The target was a putative exported protein from Salmonella enterica I, possibly a single domain of it. Its binding site was made mostly of loops, and the binder was a helical miniprotein of 94 residues.

Target sequence: MALTWIREGEWRKARAWLMLRPNDSKSIYNLKLIKDKQSALPPPVFAAGEYWRYAGRASWNVLSVKALPTPSRYQVNFQGHWFGLMGIYFGPNIGEFSATVTLENDKAIVALRESDDIHCDISLVFSSETIDASTDTFVDCGFGANVRADGHYLRVE

Starting binder sequence: SLKGKPMTKKSKRILKYASDLFFDAKYYLKFVQKLYKGVKEERVIKFISELEKIFKKMLSALKNFKEFESEKDFINYFMGLFNRFDEVVDEFEN

Modelled complex:
């Protein structure tokens, strides 16, 4: 998968794949190669972008962040997957949300309250190249079983 | 406790959540029991035995859902069991 993204010039997506096996000799070579190419691109406009966290079986959990016209306001979309022990036969469990948030001091909170049964807060801490997501609960977010929004995400766009 | 209370929407959702994970573990356990039928290797016997122990506890938790003080207490206990089941599988396969 990383070679496909290298051929397409998607250096950050290729980097996300290579970082799954960072000590492999081909990964080390390709990470060095694409670092120079990535450095030649304009820096991304903070905090909008697409951010990936590996979900297994060639799938990614995705946070997509779009700047809104109002300063400090963003649309955050999540698409998540979890492949269970029998995931090859049953496919993944799925979870998603769409929320508008305010970014303050590089932090935002996604508050999911869609019904009496959905009650979770997902804290997002942004850097130029990452999101660190955390939550006090993963079972009350309305996702399919064991789908998680929390974790470390790498910017790919 | 949940004892004596009618099944709420929240309780049904939490049970469905746990049930989905329970069936994933059940099918996996049945698969490896069939795959290793008759195998006498100590490592394999211990693997299957450990999974069976955890599975029985998950089943018991589902059957005794209403003995828990809350949905939160139930799901925290159940997720601990499922995560342990998953760890045993990962250690054996890797």
């Amino acid at each position: 998968m990383a070679l496909t993204w290298i051929r397409e010039g998607e250096w950050r997506k290729a980097r996300a794949w290579l970082m799954l096996r960072p000590n492999d000799s081909k990964s080390i070579y390709n990470l060095k190669l694409i670092k120079d190419k990535q450095s030649a691109l304009p820096p991304p406009v903070f905090a909008a972008g697409e951010y990936w966290r590996y979900a297994g079986r060639a799938s990614w959990n995705v946070l997509s962040v779009k700047a809104l016209p109002t300063p400090s306001r963003y649309q955050v979309n999540f698409q998540g997957h979890w492949f269970g022990l029998m995931g090859i036969y049953f496919g993944p469990n799925i979870g998603e949300f769409s929320a508008t948030v305010t970014l303050e001091n590089d932090k935002a909170i996604v508050a999911l309250r869609e019904s009496d049964d959905i009650h979770c807060d997902i804290s997002l801490v942004f850097s130029s190249e990452t999101i660190d997501a955390s939550t006090d609960t993963f079972v009350d977010c309305g996702f399919g079983a064991n789908v998680r929004a929390d974790g470390h995400y790498l910017r790919v766009e | 406790s949940l004892k004596g209370k009618p099944m709420t929407k929240k309780s049904k959702r939490i049970l469905k959540y746990a049930s989905d994970l329970f069936f994933d573990a059940k099918y996996y356990l049945k698969f490896v029991q069939k795959l290793y039928k008759g195998v006498k290797e100590e490592r394999v016997i211990k693997f299957i035995s450990e999974l069976e122990k955890i599975f029985k506890k998950m089943l018991s938790a589902l059957k005794n859902f209403k003995e828990f003080e809350s949905e939160k207490d139930f799901i925290n206990y159940f997720m601990g069991l499922f995560n342990r089941f998953d760890e045993v599988v990962d250690e054996f396969e890797n």

One part of the site was largely hydrophobic and included target W82, L85, M86 and F90. Another combined the acidic D117 with F138, V139, A145 and N146. The binder faced both with helices 1 and 3. All structures and outcomes below were computed, with designs assessed at their predicted interfaces, and none was measured. Each trial was compared with the baseline, the best design up to that point.

## Trial 1: D24G and I75F

D24G with I75F was strongly disfavored by the calculation. Binder D24, in helix 1, had rested against target G84 and L85 and hydrogen-bonded to the backbone of L85 and M86, while I75, in helix 3, had contacted target V139. The variant could not be placed reliably. Glycine has no side chain to make those bonds and tends to destabilize helices, although the bulkier phenylalanine may also have contributed.

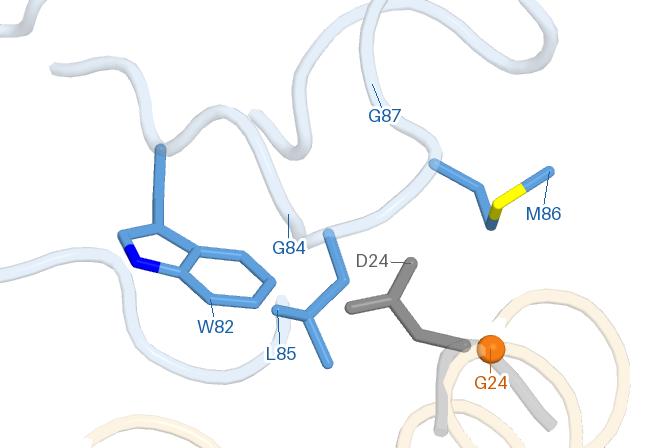
D24G overlaid on the baseline near target G84, L85 and M86, with the old side chain gray, the new one orange and target residues blue. Here and below, any dashes link polar atoms that lie close in one sampled model; the text follows the consensus of the predictions, so the two can differ.

## Trial 2: K9D

K9D made predicted binding weaker. Binder K9, in helix 1, had only grazed target D117, and with aspartate there the binding mode became uncertain. The substitution reversed a charge beside an acidic residue, so repulsion was a likely cause.

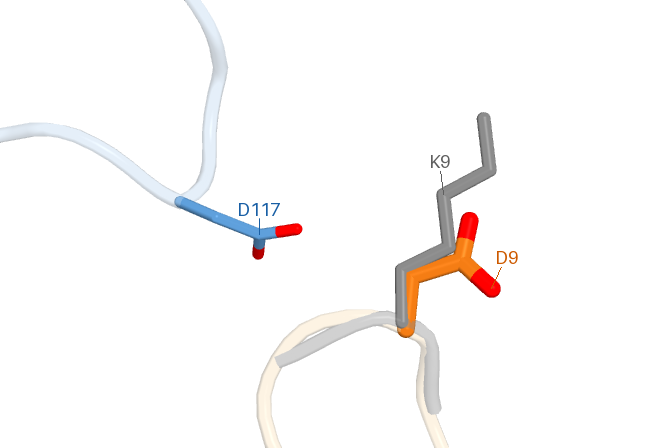
K9D overlaid on the baseline beside target D117.

## Trial 3: D20N and M79K

Predicted binding was much weaker with D20N and M79K. Binder D20, in helix 1, had lightly touched target A145, and M79, in helix 3, had lain against target F138. No dependable arrangement emerged for the variant. Removing a negative charge or placing a flexible cation against the hydrophobic F138 could each have been costly, and the trial did not separate them.

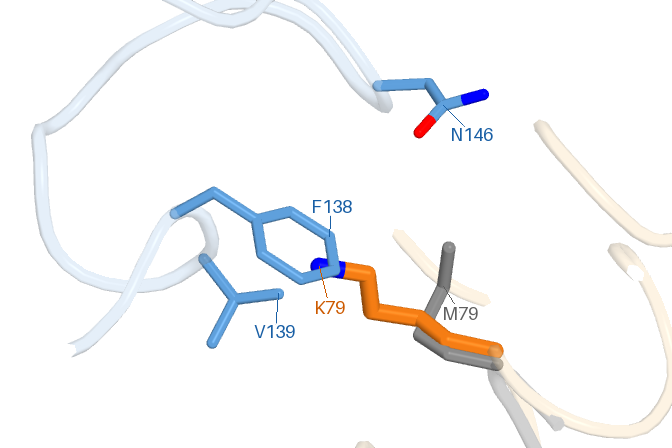
M79K overlaid on the baseline near target F138, V139 and N146.

## Trial 4: D24Y and Y28I

The calculation strongly disfavored D24Y with Y28I, which left the binder's position unresolved. Tyrosine replaced the compact carboxylate that had bonded to the backbone of target L85 and M86. One helical turn away, isoleucine replaced a ring that had covered the same residues. Either change could have spoiled the fit to this loop.

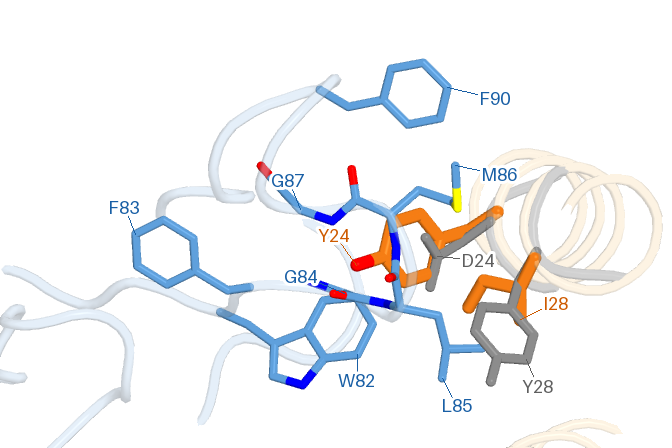
D24Y and Y28I overlaid on the baseline near target G84, L85, M86 and F90.

## Trial 5: R13K and D20Q

R13K with D20Q gave much weaker predicted binding. Binder R13, in helix 1, had contacted target D117 and hydrogen-bonded to the backbone of V139, whereas D20 had been marginal to the interface. The new complex was not modelled with confidence. Lysine keeps the charge but lacks arginine's reach and broad hydrogen-bonding group, a plausible cost that could not be distinguished from any effect of D20Q.

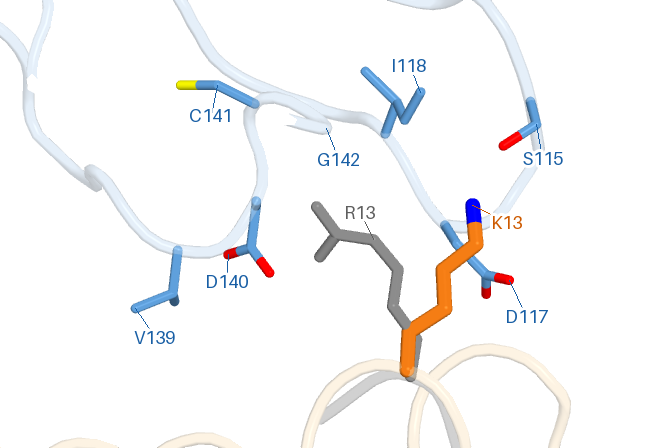
R13K overlaid on the baseline near target D117, I118, V139 and D140.

## Trial 6: Y17M

Y17M was strongly disfavored by the calculation. Binder Y17, in helix 1, had lain against target V139 and A145 and hydrogen-bonded to the backbone of N146. Methionine yielded no reliable binding mode. It has neither a flat ring nor a hydroxyl, which suggested that hydrophobicity alone was insufficient here.

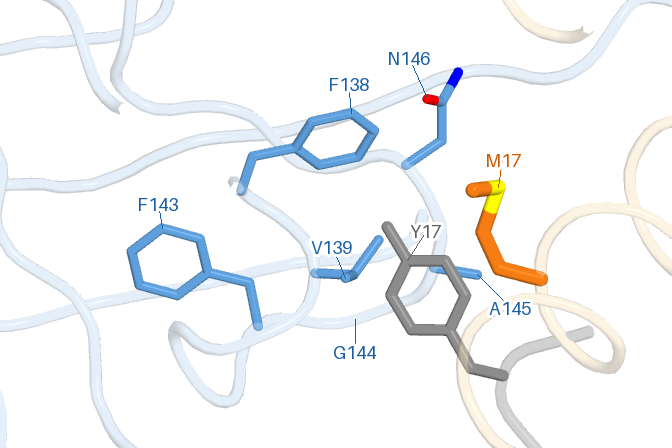
Y17M near target V139, A145 and N146.

## Trial 7: D24Y and F82W

With D24Y and F82W, predicted binding was much weaker, and the binder's placement was uncertain. The aspartate that had bonded to the target backbone was again removed. In helix 3, binder F82 had nestled against target W82 and L85, where a larger ring might have been crowded. Because D24Y had also appeared in a disfavored pair in trial 4, this result said little about tryptophan itself.

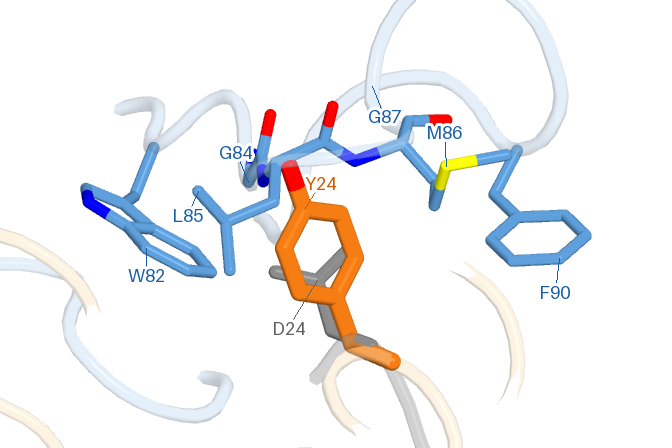
D24Y overlaid on the baseline near target G84, L85 and M86.

## Trial 8: K9R and F31M

K9R with F31M gave stronger predicted binding, and both were carried into the new baseline. Where binder K9 had only brushed target D117, R9 lay against it and formed a salt bridge. Further along helix 1, F31 had made no consistent target contact, but M31 reached target M86. Arginine's reach and methionine's flexibility may each have closed a gap, though their contributions were not isolated. The salt bridge agreed with the charge preference suggested by K9D.

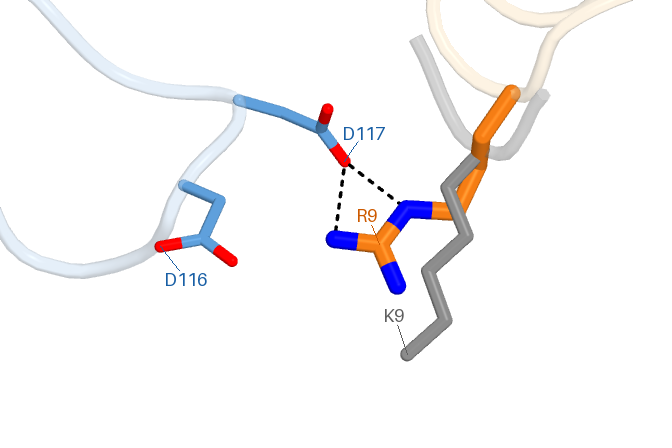
K9R beside target D116 and D117.

## Trial 9: I14M and Y17M

The calculation strongly disfavored I14M with Y17M, and no trustworthy complex was obtained. Both binder residues had contacted target V139 from helix 1, and Y17 had also met A145 and bonded to the N146 backbone. Y17M alone had already caused a large predicted loss, so the effect of I14M remained unknown.

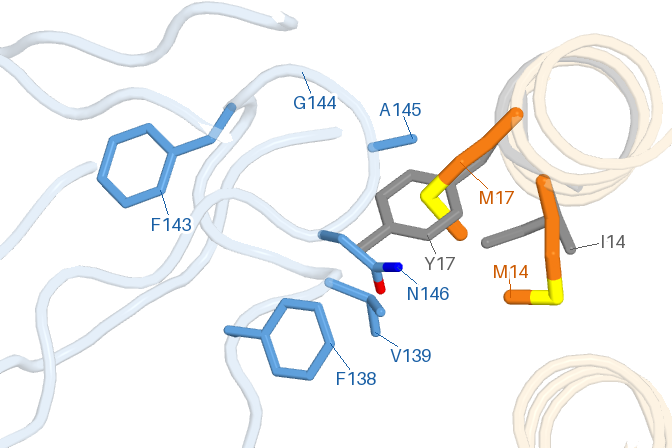
I14M and Y17M near target V139, A145 and N146.

## Trial 10: F85Y

F85Y weakened predicted binding. Binder F85, in helix 3, had leaned on target L85, and tyrosine kept that contact, so the contacts did not explain the loss. The added hydroxyl may have been poorly accommodated in nonpolar surroundings.

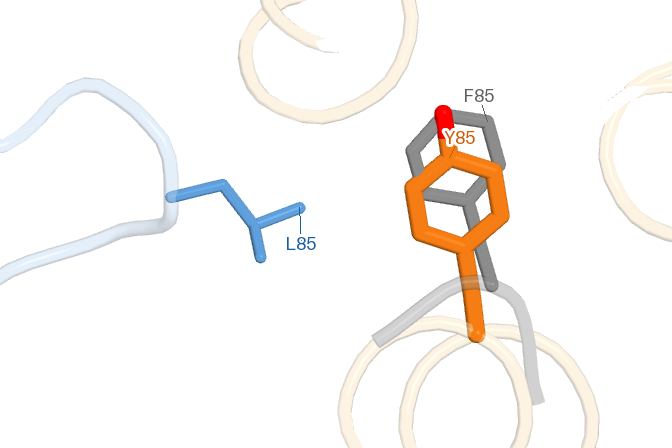
Binder F85Y beside target L85.

## Trial 11: D24W

D24W made predicted binding much weaker and left no convincing binding mode. This time binder position 24 was changed alone. Tryptophan is far larger than aspartate and cannot accept its hydrogen bonds from the backbone of target L85 and M86. Since the small glycine and the large aromatics had all appeared in strongly disfavored variants, loss of the carboxylate was a simpler common explanation than size.

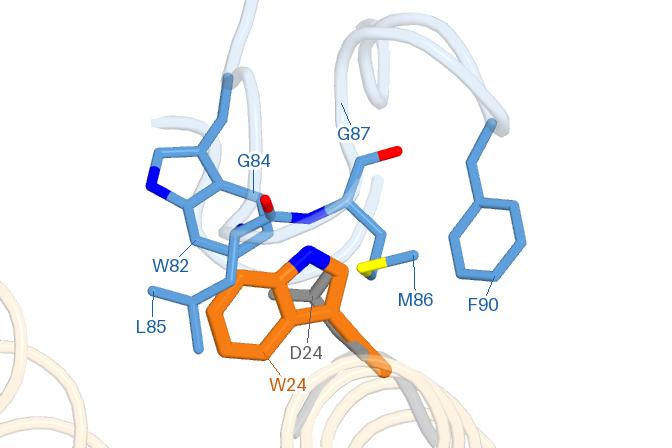
D24W overlaid on the baseline near target G84, L85 and M86.

## Trial 12: R13K and Y27H

R13K with Y27H was strongly disfavored by the calculation. In this baseline, binder R13 had formed a salt bridge with target D117, and Y27, in helix 1, had covered target M86 and F90. The variant had no well-defined position on the target. Histidine offers less nonpolar surface than tyrosine, and lysine may have paired less well with D117. Both variants containing R13K had now fared poorly, but each carried another substitution.

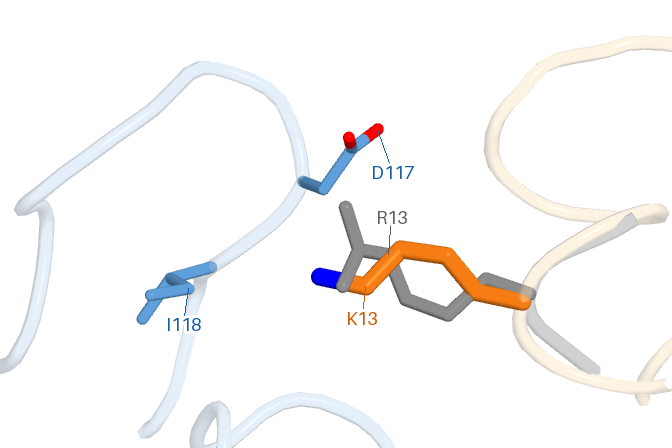
R13K overlaid on the baseline near target D117 and I118.

## Trial 13: Y17K and M31Q

Predicted binding was much weaker with Y17K and M31Q, and the interface could not be modelled reliably. Lysine put a charge where binder Y17 had met target V139, A145 and the N146 backbone. Glutamine put a polar amide where M31 had met target M86. The earlier Y17M result made loss of the tyrosine a likely cause, without excluding a cost from M31Q.

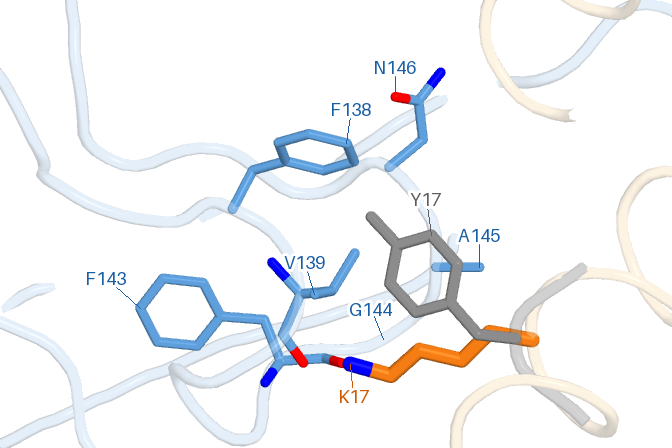
Y17K overlaid on the baseline near target V139, A145 and N146.

## Trial 14: L62M

L62M was favored by the calculation and joined the baseline. Binder position 62, in helix 2, made no lasting target contact as either leucine or methionine. The contacts therefore did not explain the gain, although a change in how the binder's helices fitted together was possible.

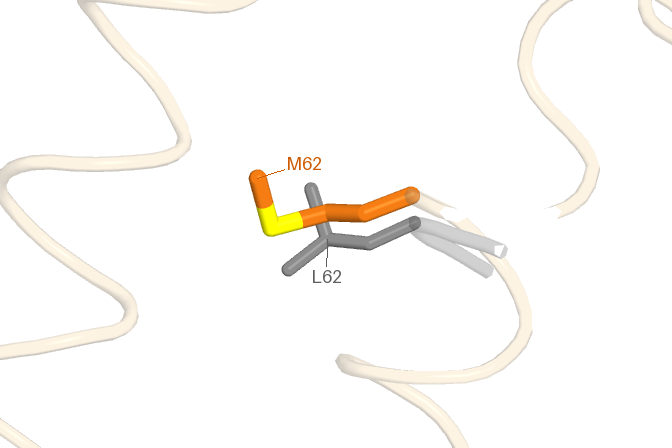
L62M, with no target residue close enough to be drawn.

## Trial 15: M79H

M79H strengthened predicted binding and was carried forward. Like methionine, binder H79 lay against target F138, and it added a hydrogen bond to N146. Elsewhere, binder R13 gained contact with target I118, D20 hydrogen-bonded to target N93, and L21 reached target N146. Histidine probably suited the position because its ring could meet an aromatic neighbor while also bonding to a polar one. The lysine tried in trial 3 had no such ring, though it was not tested alone.

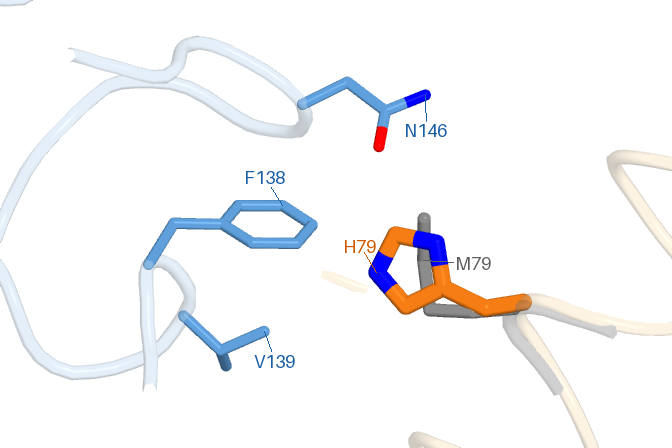
M79H near target F138, V139 and N146.

## Trial 16: K26F and D86E

K26F with D86E left predicted binding essentially unchanged, and neither was retained. Binder position 26, in helix 1, had no regular target contact before or after. In helix 3, the longer E86 rested against target L85, which D86 had only skimmed, but binder L21 lost its contact with target N146. These small changes may have offset each other or mattered little.

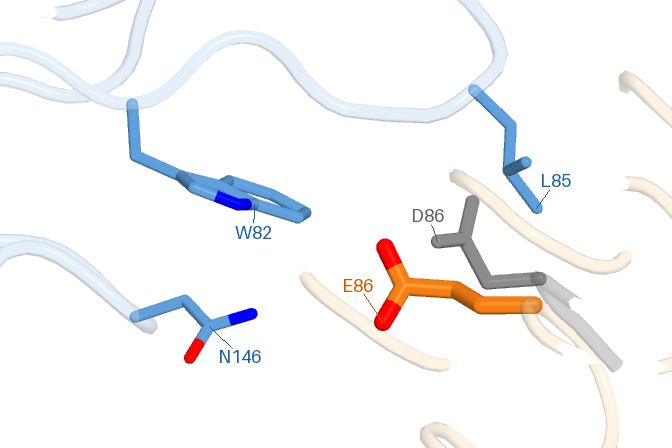
Binder D86E near target W82, L85 and N146.

## Trial 17: L21M

The calculation strongly disfavored L21M. Binder L21, in helix 1, had sat among target W82, A145 and N146, and methionine left the binding mode in doubt. Both side chains are hydrophobic and similar in size, so the site probably depended on leucine's branched shape.

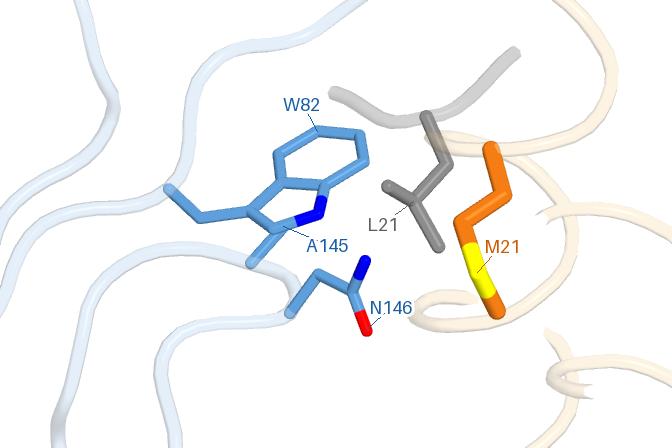
L21M near target W82, A145 and N146.

## The final design and the target's preferences

The best design was the baseline from trial 15, carrying K9R, F31M, L62M and M79H. Its interface was modelled with confidence, and its predicted binding was much stronger than that of the starting design.

Final binder sequence: SLKGKPMTRKSKRILKYASDLFFDAKYYLKMVQKLYKGVKEERVIKFISELEKIFKKMLSAMKNFKEFESEKDFINYFHGLFNRFDEVVDEFEN

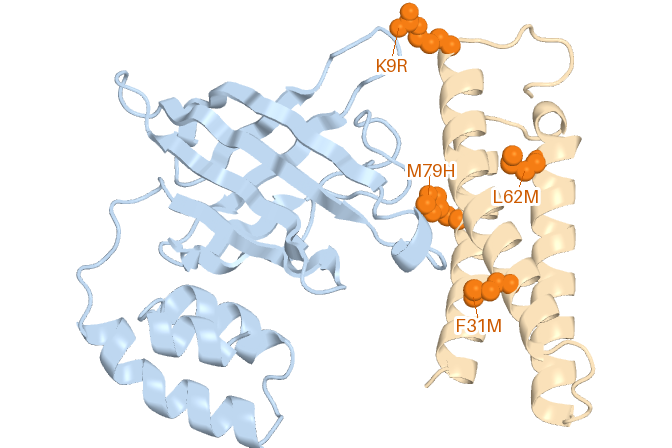
The final complex, with the target pale blue, the binder pale orange and side chains that differ from the start shown as orange spheres.

The predictions favored a closely matched core on binder helix 1: tyrosine at 17 against target V139, A145 and the N146 backbone, leucine at 21 beside target W82, and aspartate at 24 bonding to the backbone of target L85 and M86. A single substitution at each of these positions caused a large predicted loss.

At the acidic end of the site, the favored design had arginines at binder positions 9 and 13. Both formed salt bridges with target D117, and R13 also paired with D140 and bonded to the backbone of D117 and V139. Around target L85, M86 and F90, it used the aromatic and nonpolar side chains of binder Y27, Y28, M31, F82, F85 and V89. Binder I75 covered target V139, D20 bonded to target N93, and histidine at 79 was preferred to methionine between target F138 and N146. Methionine at 62 was favored without a clear structural reason.

The predictions argued against a negative charge at binder position 9, an added hydroxyl at 85, methionine at 17 or 21, and loss of the carboxylate at 24. Lysine at 13 or 79 and replacements of D20, Y27 or Y28 also appeared in disfavored variants, but only in pairs, so the case against them was less certain.